The target is a transposase of the IS3/IS911 family from Bacillota, and the sequence used here may represent just one domain of the protein. The binding site combines a stretch of helix near the C-terminus with a smaller patch nearer the N-terminus, where a helix runs into a loop. The binder is a nanobody (VHH) of 118 residues.

Target sequence: MRIKGVRKNLTLEDRVEVVKHYLEISRDYSETAIKFEVSYQQVYQWVQKYNKFGVDGLIDRRGKRKAEDELTEVEKLKLNIKLLEAKNRRIELENAFLKKLNELEGV

Starting nanobody: QVQLVESGGGLVQAGGSLRLSCVVSGSVLNPIAVGWYRQAPGKQRELVAAITVSGETHYVDSVKGRFTISKDNAKKTVYLQMNSLKPEDTADYFCNLVSGPDMRYSVWGQGTQVTVSS

Co-folded model of the target and the binder:
């Protein structure tokens, strides 16, 4: 349980976990916002930026967050792989559903 | 906790159009797809169309080219646009949500009646 009144500092890894949950599990901005105790607008914006720019869209380059811009290529690639694997698991589940529908309709 | 409510049914003349809505309320873990099904008197419930969360669509042959399934994620609503309606399309129409990591959870709405007159 999070202590009420403490401001949450979100790291890049935290933002990646939010986007991962949305893409793989929820597909619901409100549910994801509630689960991670962030705003609907934050989840929406992060998903849009991820869809447009990949993990680079999740990097905060403003003010005190310039250190995120200095991540190694390996660190960035690991985060991108994590999100791509989440998308793949979602696609595989949906394809299994569509395959079941074709089987139920006939040979 | 999760609830599906259909609307938009009614009486329409053959050749006419209707748009059905299926509103999903509540939180759903691992939503996979919403399907539209129909059941005519004395018949078994049959699939009409389905849409996955990612937007892939599936239609049975008898409705291809006449029916279109779509969704609005912001409104948590799935639509079935029914054009060129025939008396054979007369049925109760139900939406069904499939969810869970192994597709074993499903929730049905209570249905909306579509009647197509000659």

Residues are numbered sequentially along each chain, not by an antibody numbering scheme. All structures and effects described here come from calculation, and none has been measured at the bench.

On the C-terminal helix, the target presents the hydrophobic residues L93, A96, F97, L98 and L101 among the charged R90, E94 and E105. The nanobody surrounds the target's F97 with I32 and A33 of CDR1, A50 of CDR2, and V98 and M103 of CDR3, while its T52 and S54 hydrogen bond to the target's E94. At the smaller patch, CDR1 lies against the target's I25 and S26, and framework residue K76 forms a salt bridge with the target's D28. Each variant carries one nanobody mutation and is compared with the incumbent, the best design up to that point.

The first variant carries V98K in CDR3, and predicted affinity increases. The valine rests against the target's F97, and so does the lysine that replaces it. Lysine has a long hydrocarbon stem that can lie along an aromatic ring while its charged tip stays in water, which may suit this spot. No new partner appears, however, so the contacts alone do not account for the gain. V98K is carried forward in the new incumbent.

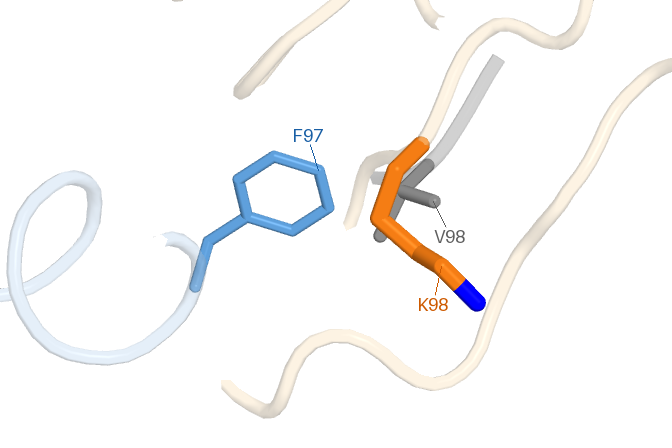
V98K beside the target's F97, with the old side chain in gray, the new one in orange and target residues in blue. Dashes in these pictures mark polar contacts in a single prediction; only those that persist from model to model count as bonds in the text.

V53D, in CDR2, is predicted to destabilize the complex. The valine leans on the target's R27. The aspartate keeps that contact and forms salt bridges with the target's R27 and R90, but it also sits close to the target's E94, another negative charge. CDR1 adjusts too: N30 gains a hydrogen bond to the target's R90, and P31 moves from the target's S26 to R27. Repulsion from E94, together with the cost of stripping water from a carboxylate, plausibly outweighs the new bridges. Valine stays.

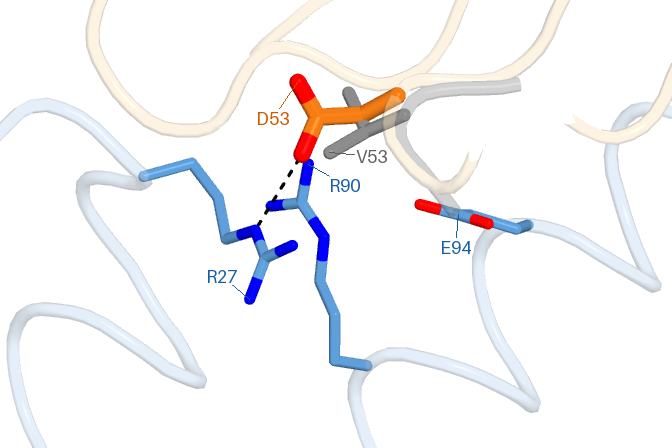
V53D with the target's R27, R90 and E94.

With G100Q in CDR3, predicted affinity decreases sharply. The glycine only grazes the target's L93, yet the glutamine variant cannot be placed on the target with any confidence, so there are no new contacts to interpret. Glycine allows backbone angles that are difficult for other residues, and the loop may depend on that freedom. The mutation is dropped.

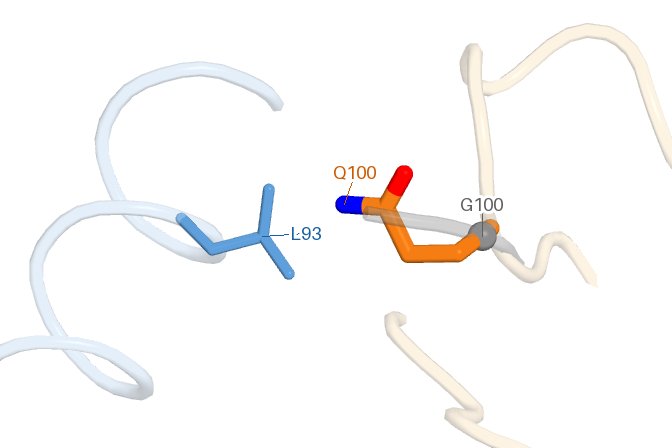
G100Q near the target's L93.

S54L, in CDR2, is expected to enhance affinity. The serine hydrogen bonds to the target's E94 through both its side chain and a backbone interaction. Leucine gives up the side-chain bond, keeps the backbone one, and nestles against the target's R27, R90, I91 and E94. Nearby, the nanobody's V53 gains a backbone hydrogen bond to E94 and its N30 bonds to R90, while its I32 loses contact with E94.

Arginine and glutamate have nonpolar stems beneath their charges, and together with I91 these seem to offer leucine a hydrophobic resting place. The incumbent now carries V98K and S54L.

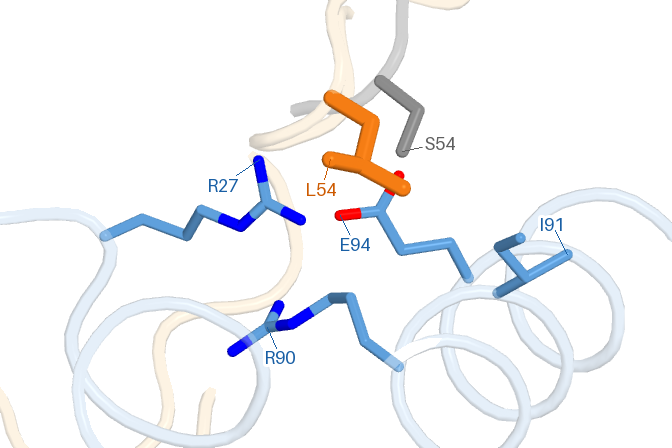
S54L among the target's R27, R90, I91 and E94.

A50L, also in CDR2, gives a poorer predicted binder. The alanine touches the target's F97, and the leucine reaches both F97 and L101. That local gain comes with losses in CDR1, where N30 no longer hydrogen bonds to the target's I25 or R90, and I32 parts from the target's L93. A larger side chain in the middle of the interface may shift how the nanobody sits on the helix. Alanine is retained.

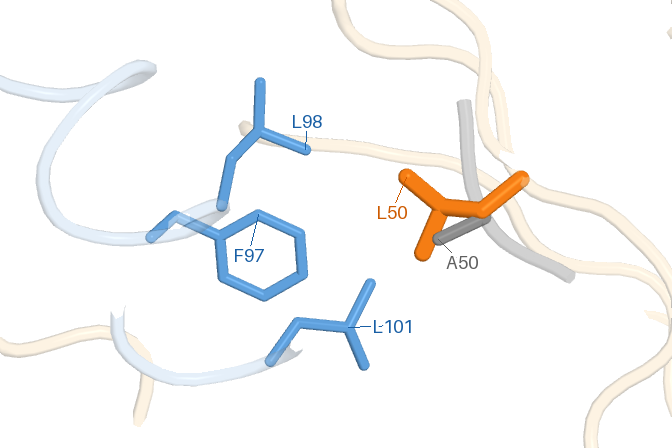
A50L with the target's F97, L98 and L101.

When CDR3 receives M103V, predicted affinity decreases. The long, flexible methionine spans the target's A96, F97 and K100, whereas the short, branched valine reaches only F97. The nanobody's H58 picks up a contact with the target's N102, but this evidently does not compensate. The likely cost is the lost coverage of the helix, and the incumbent keeps its methionine.

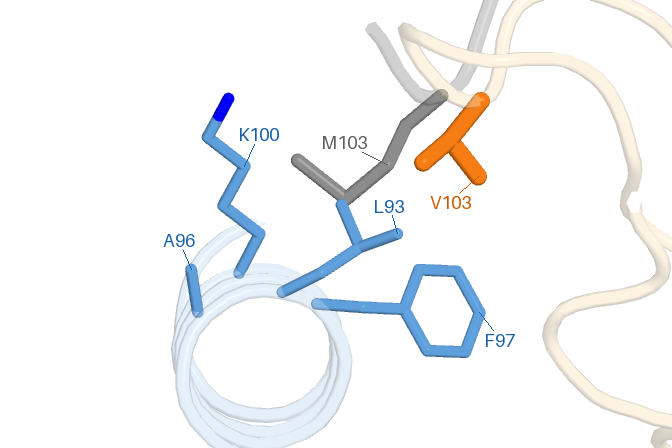
M103V alongside the target's L93, A96, F97 and K100.

L54H returns to CDR2 and is expected to reduce affinity substantially. Histidine preserves the leucine's contacts with the target's I91 and E94, including the backbone hydrogen bond, and adds a side-chain hydrogen bond to E94. It loses the target's R27 and R90. Elsewhere, the nanobody's L29 meets the target's E31, and its I32 regains E94. As with serine, a polar bond to E94 appears to be worth less than leucine's fit against the arginines. Leucine stays.

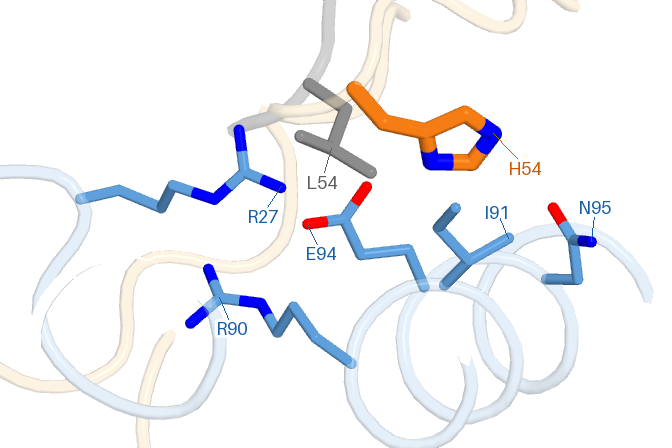
L54H with the target's R27, R90, I91, E94 and N95.

N30V, in CDR1, is predicted to stabilize the complex. The asparagine makes a backbone-to-backbone hydrogen bond with the target's I25 and a hydrogen bond to the target's R90. Valine keeps the backbone bond, forgoes the one to R90, and settles its side chain against I25. The nanobody's L54 also loses its contact with the target's R27.

An exposed hydrogen bond often contributes little because water can satisfy the same groups, so covering an isoleucine with a nonpolar side chain may be the better trade. N30V joins V98K and S54L in the incumbent.

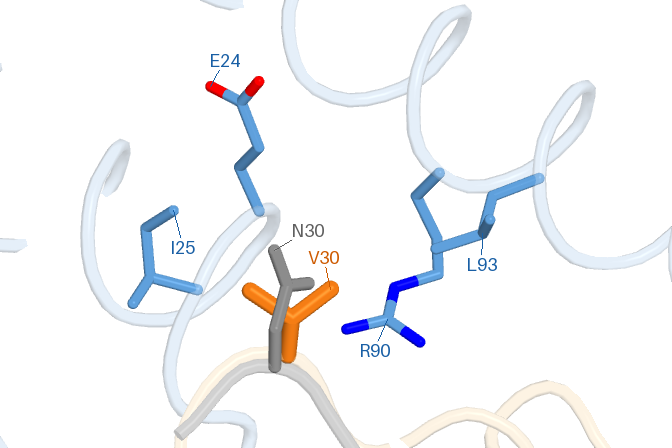
N30V near the target's E24, I25, R90 and L93.

A50L is now tried on this updated background, and predicted affinity decreases. As before, leucine adds the target's L101 to the alanine's contact with F97. The side effects differ this time: the nanobody's S27 gains a contact with the target's E31, while framework residue V60 loses the one it has in the incumbent with the target's E105. In both backgrounds the extra bulk comes with a loss at an edge of the interface, which suggests that position 50 has little room to spare. It remains alanine.

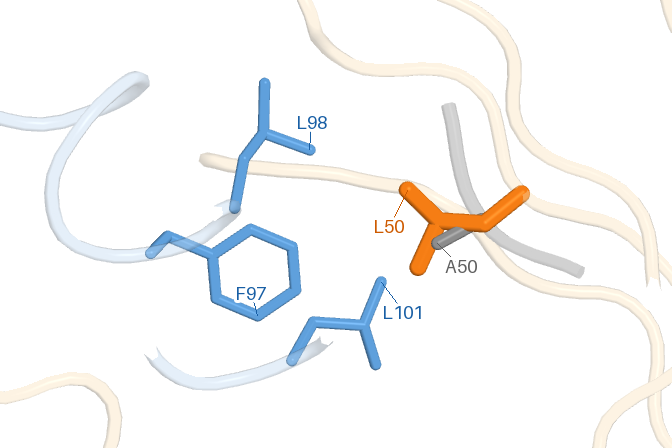
A50L in the V30 background, with the target's F97, L98 and L101.

E56I, in CDR2, leaves predicted affinity essentially unchanged. Glutamate and isoleucine both lie against the target's L98. An isoleucine might look like the more natural partner for a leucine, but the glutamate's stem may already supply what this contact can offer. The incumbent is kept.

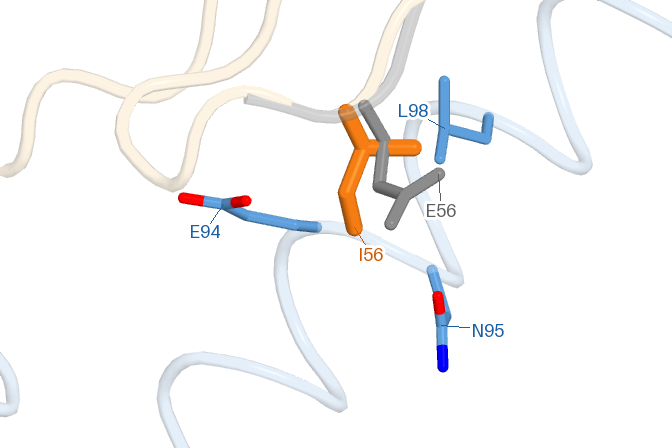
E56I near the target's E94, N95 and L98.

The G100N variant, altered in CDR3, is a poorer predicted binder. Where glycine brushes the target's L93, asparagine finds no consistent partner. The nanobody's L54 recovers the target's R27, but V30 loses both its backbone hydrogen bond and its side-chain contact with the target's I25, and A50 separates from the target's F97. Taken with G100Q, this suggests that glycine matters through the shape of the loop, with consequences well beyond its own contact. Glycine stays.

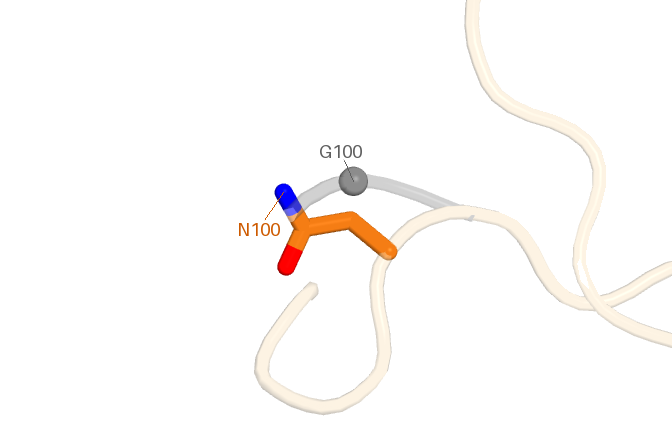
G100N, with no target residue near enough to be shown.

For H58K in CDR2, predicted affinity is about the same as the incumbent's. By this stage the histidine rests on the target's L101 and N102 and hydrogen bonds to N102 and E105. Lysine keeps a hydrogen bond to N102 and makes a salt bridge with E105, but gives up the ring's close packing, and the nanobody's A50 loses the target's F97. The charge pairing and the lost packing seem to cancel, so the mutation is not adopted.

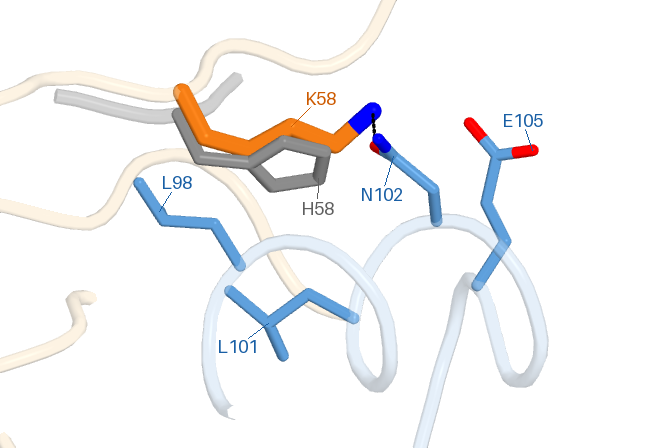
H58K with the target's L98, L101, N102 and E105.

L54W, in CDR2, is predicted to destabilize the complex severely. In the incumbent, leucine fits against the target's R90, I91 and E94. Tryptophan holds on to the backbone hydrogen bond with E94, but its side chain leaves that cluster and lies against the target's K87. The nanobody's V53 loses its own backbone bond to E94 and its L29 loses the target's I25, although I32 regains E94. The indole is probably too large for the space that leucine fills, and it is rejected.

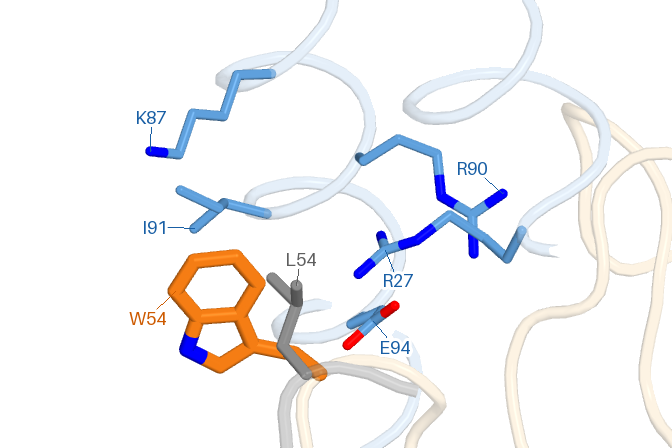
L54W with the target's R27, K87, R90, I91 and E94.

L54H, repeated with V30 in place, is expected to reduce affinity, though less drastically than before. Histidine keeps the target's I91 and E94 and the backbone hydrogen bond, but again loses R90, and this time it makes no side-chain bond to E94. The nanobody's I32 and M103 gain the target's E94 and L93 respectively, while A50 loses F97. In both backgrounds, the flat, polar ring seems unable to reproduce leucine's fit. The incumbent stands.

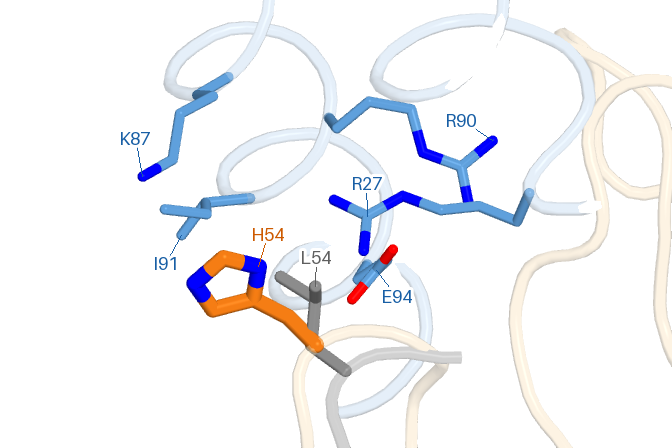
L54H in the V30 background, with the target's R27, K87, R90, I91 and E94.

L54F, at the same position, yields a much poorer predicted binder. No reliable binding arrangement emerges, so nothing can be said about what replaces the leucine's contacts with the target's R90, I91 and E94. Since phenylalanine is thoroughly nonpolar, hydrophobicity alone does not seem to be enough here. Histidine, tryptophan and phenylalanine all bring rigid rings, and the site appears to prefer leucine's branched aliphatic shape, which is retained.

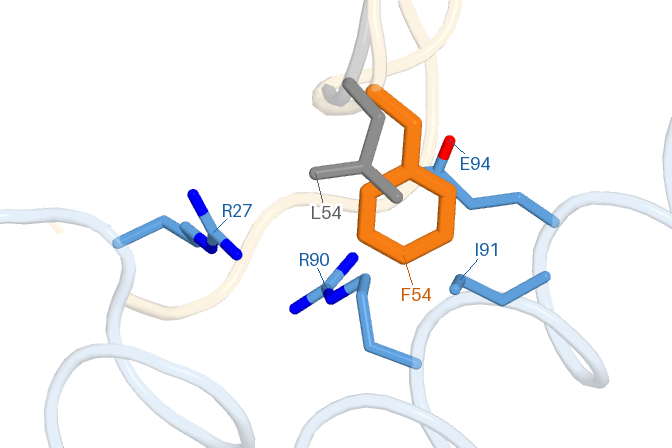
L54F overlaid on the incumbent's pose, with the target's R27, R90, I91 and E94.

Y59N, in CDR2, makes no appreciable difference to predicted affinity. Tyrosine and asparagine each make only glancing contact with the target's E105. That such different side chains perform alike suggests the position contributes little to the interface. The incumbent keeps its tyrosine.

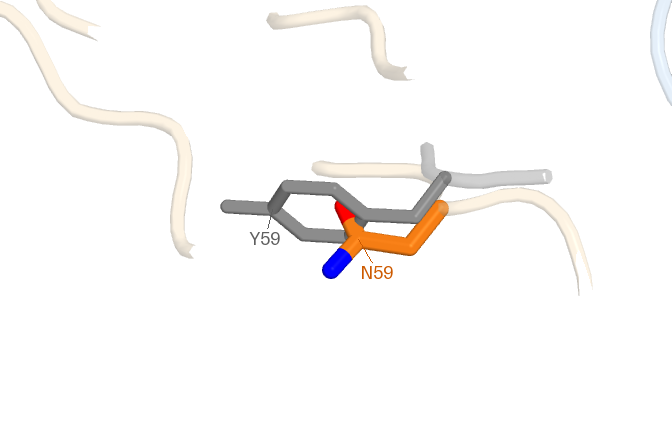
Y59N, with no target residue within drawing range.

With K98F in CDR3, predicted affinity decreases. Phenylalanine contacts the target's F97 just as lysine does, while the nanobody's V60 loses the target's E105. Pairing two aromatic rings is therefore no guarantee of improvement. Valine, lysine and phenylalanine all touch F97, so the contacts do not readily explain their order, although lysine's flexibility or charge may help. Lysine stays.

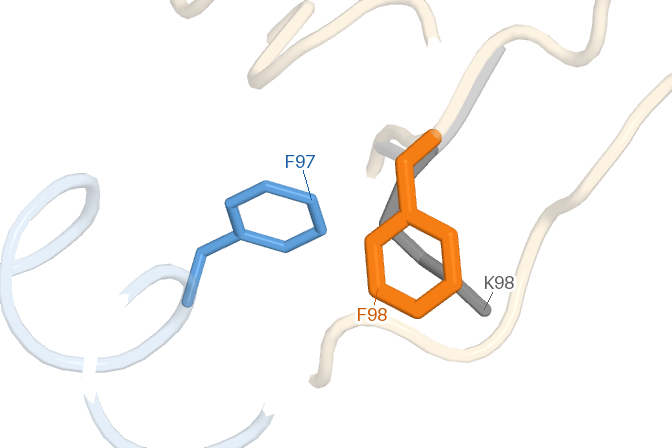
K98F beside the target's F97.

The best design overall combines V98K, S54L and N30V. It is a far better predicted binder than the starting nanobody, and its interface is modelled with confidence.

Final nanobody: QVQLVESGGGLVQAGGSLRLSCVVSGSVLVPIAVGWYRQAPGKQRELVAAITVLGETHYVDSVKGRFTISKDNAKKTVYLQMNSLKPEDTADYFCNLKSGPDMRYSVWGQGTQVTVSS

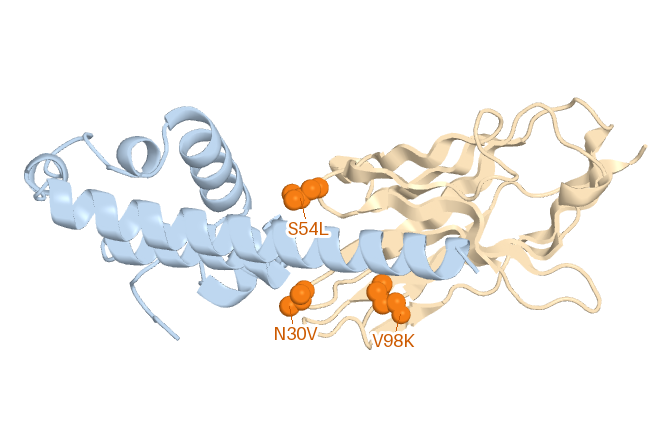
The whole final complex, with the target in pale blue, the nanobody in pale orange and the side chains changed by N30V, S54L and V98K as orange spheres.

The predictions favor a binder that surrounds the target's F97 without crowding it. In this nanobody, I32 and A33 do so together with a small alanine at 50, a long methionine at 103, and a lysine at 98 that outperforms both valine and phenylalanine. At the target's R90, I91 and E94, the preferred side chain is leucine at binder position 54, supported by hydrogen bonds to E94 from T52 and the CDR2 backbone. At the target's I25, valine at binder position 30 adds nonpolar contact while preserving the backbone pairing. Binder positions 56, 58 and 59 tolerate the substitutions tried but gain nothing from them.

The changes to avoid, by these predictions, are a ring at binder position 54, extra bulk at 50, a shorter side chain at 103, an acid at 53 beside the target's E94, and replacement of the glycine at 100. Although the site is rich in charged residues, the modelled interface generally gains more from well-fitted aliphatic side chains than from additional salt bridges or side-chain hydrogen bonds.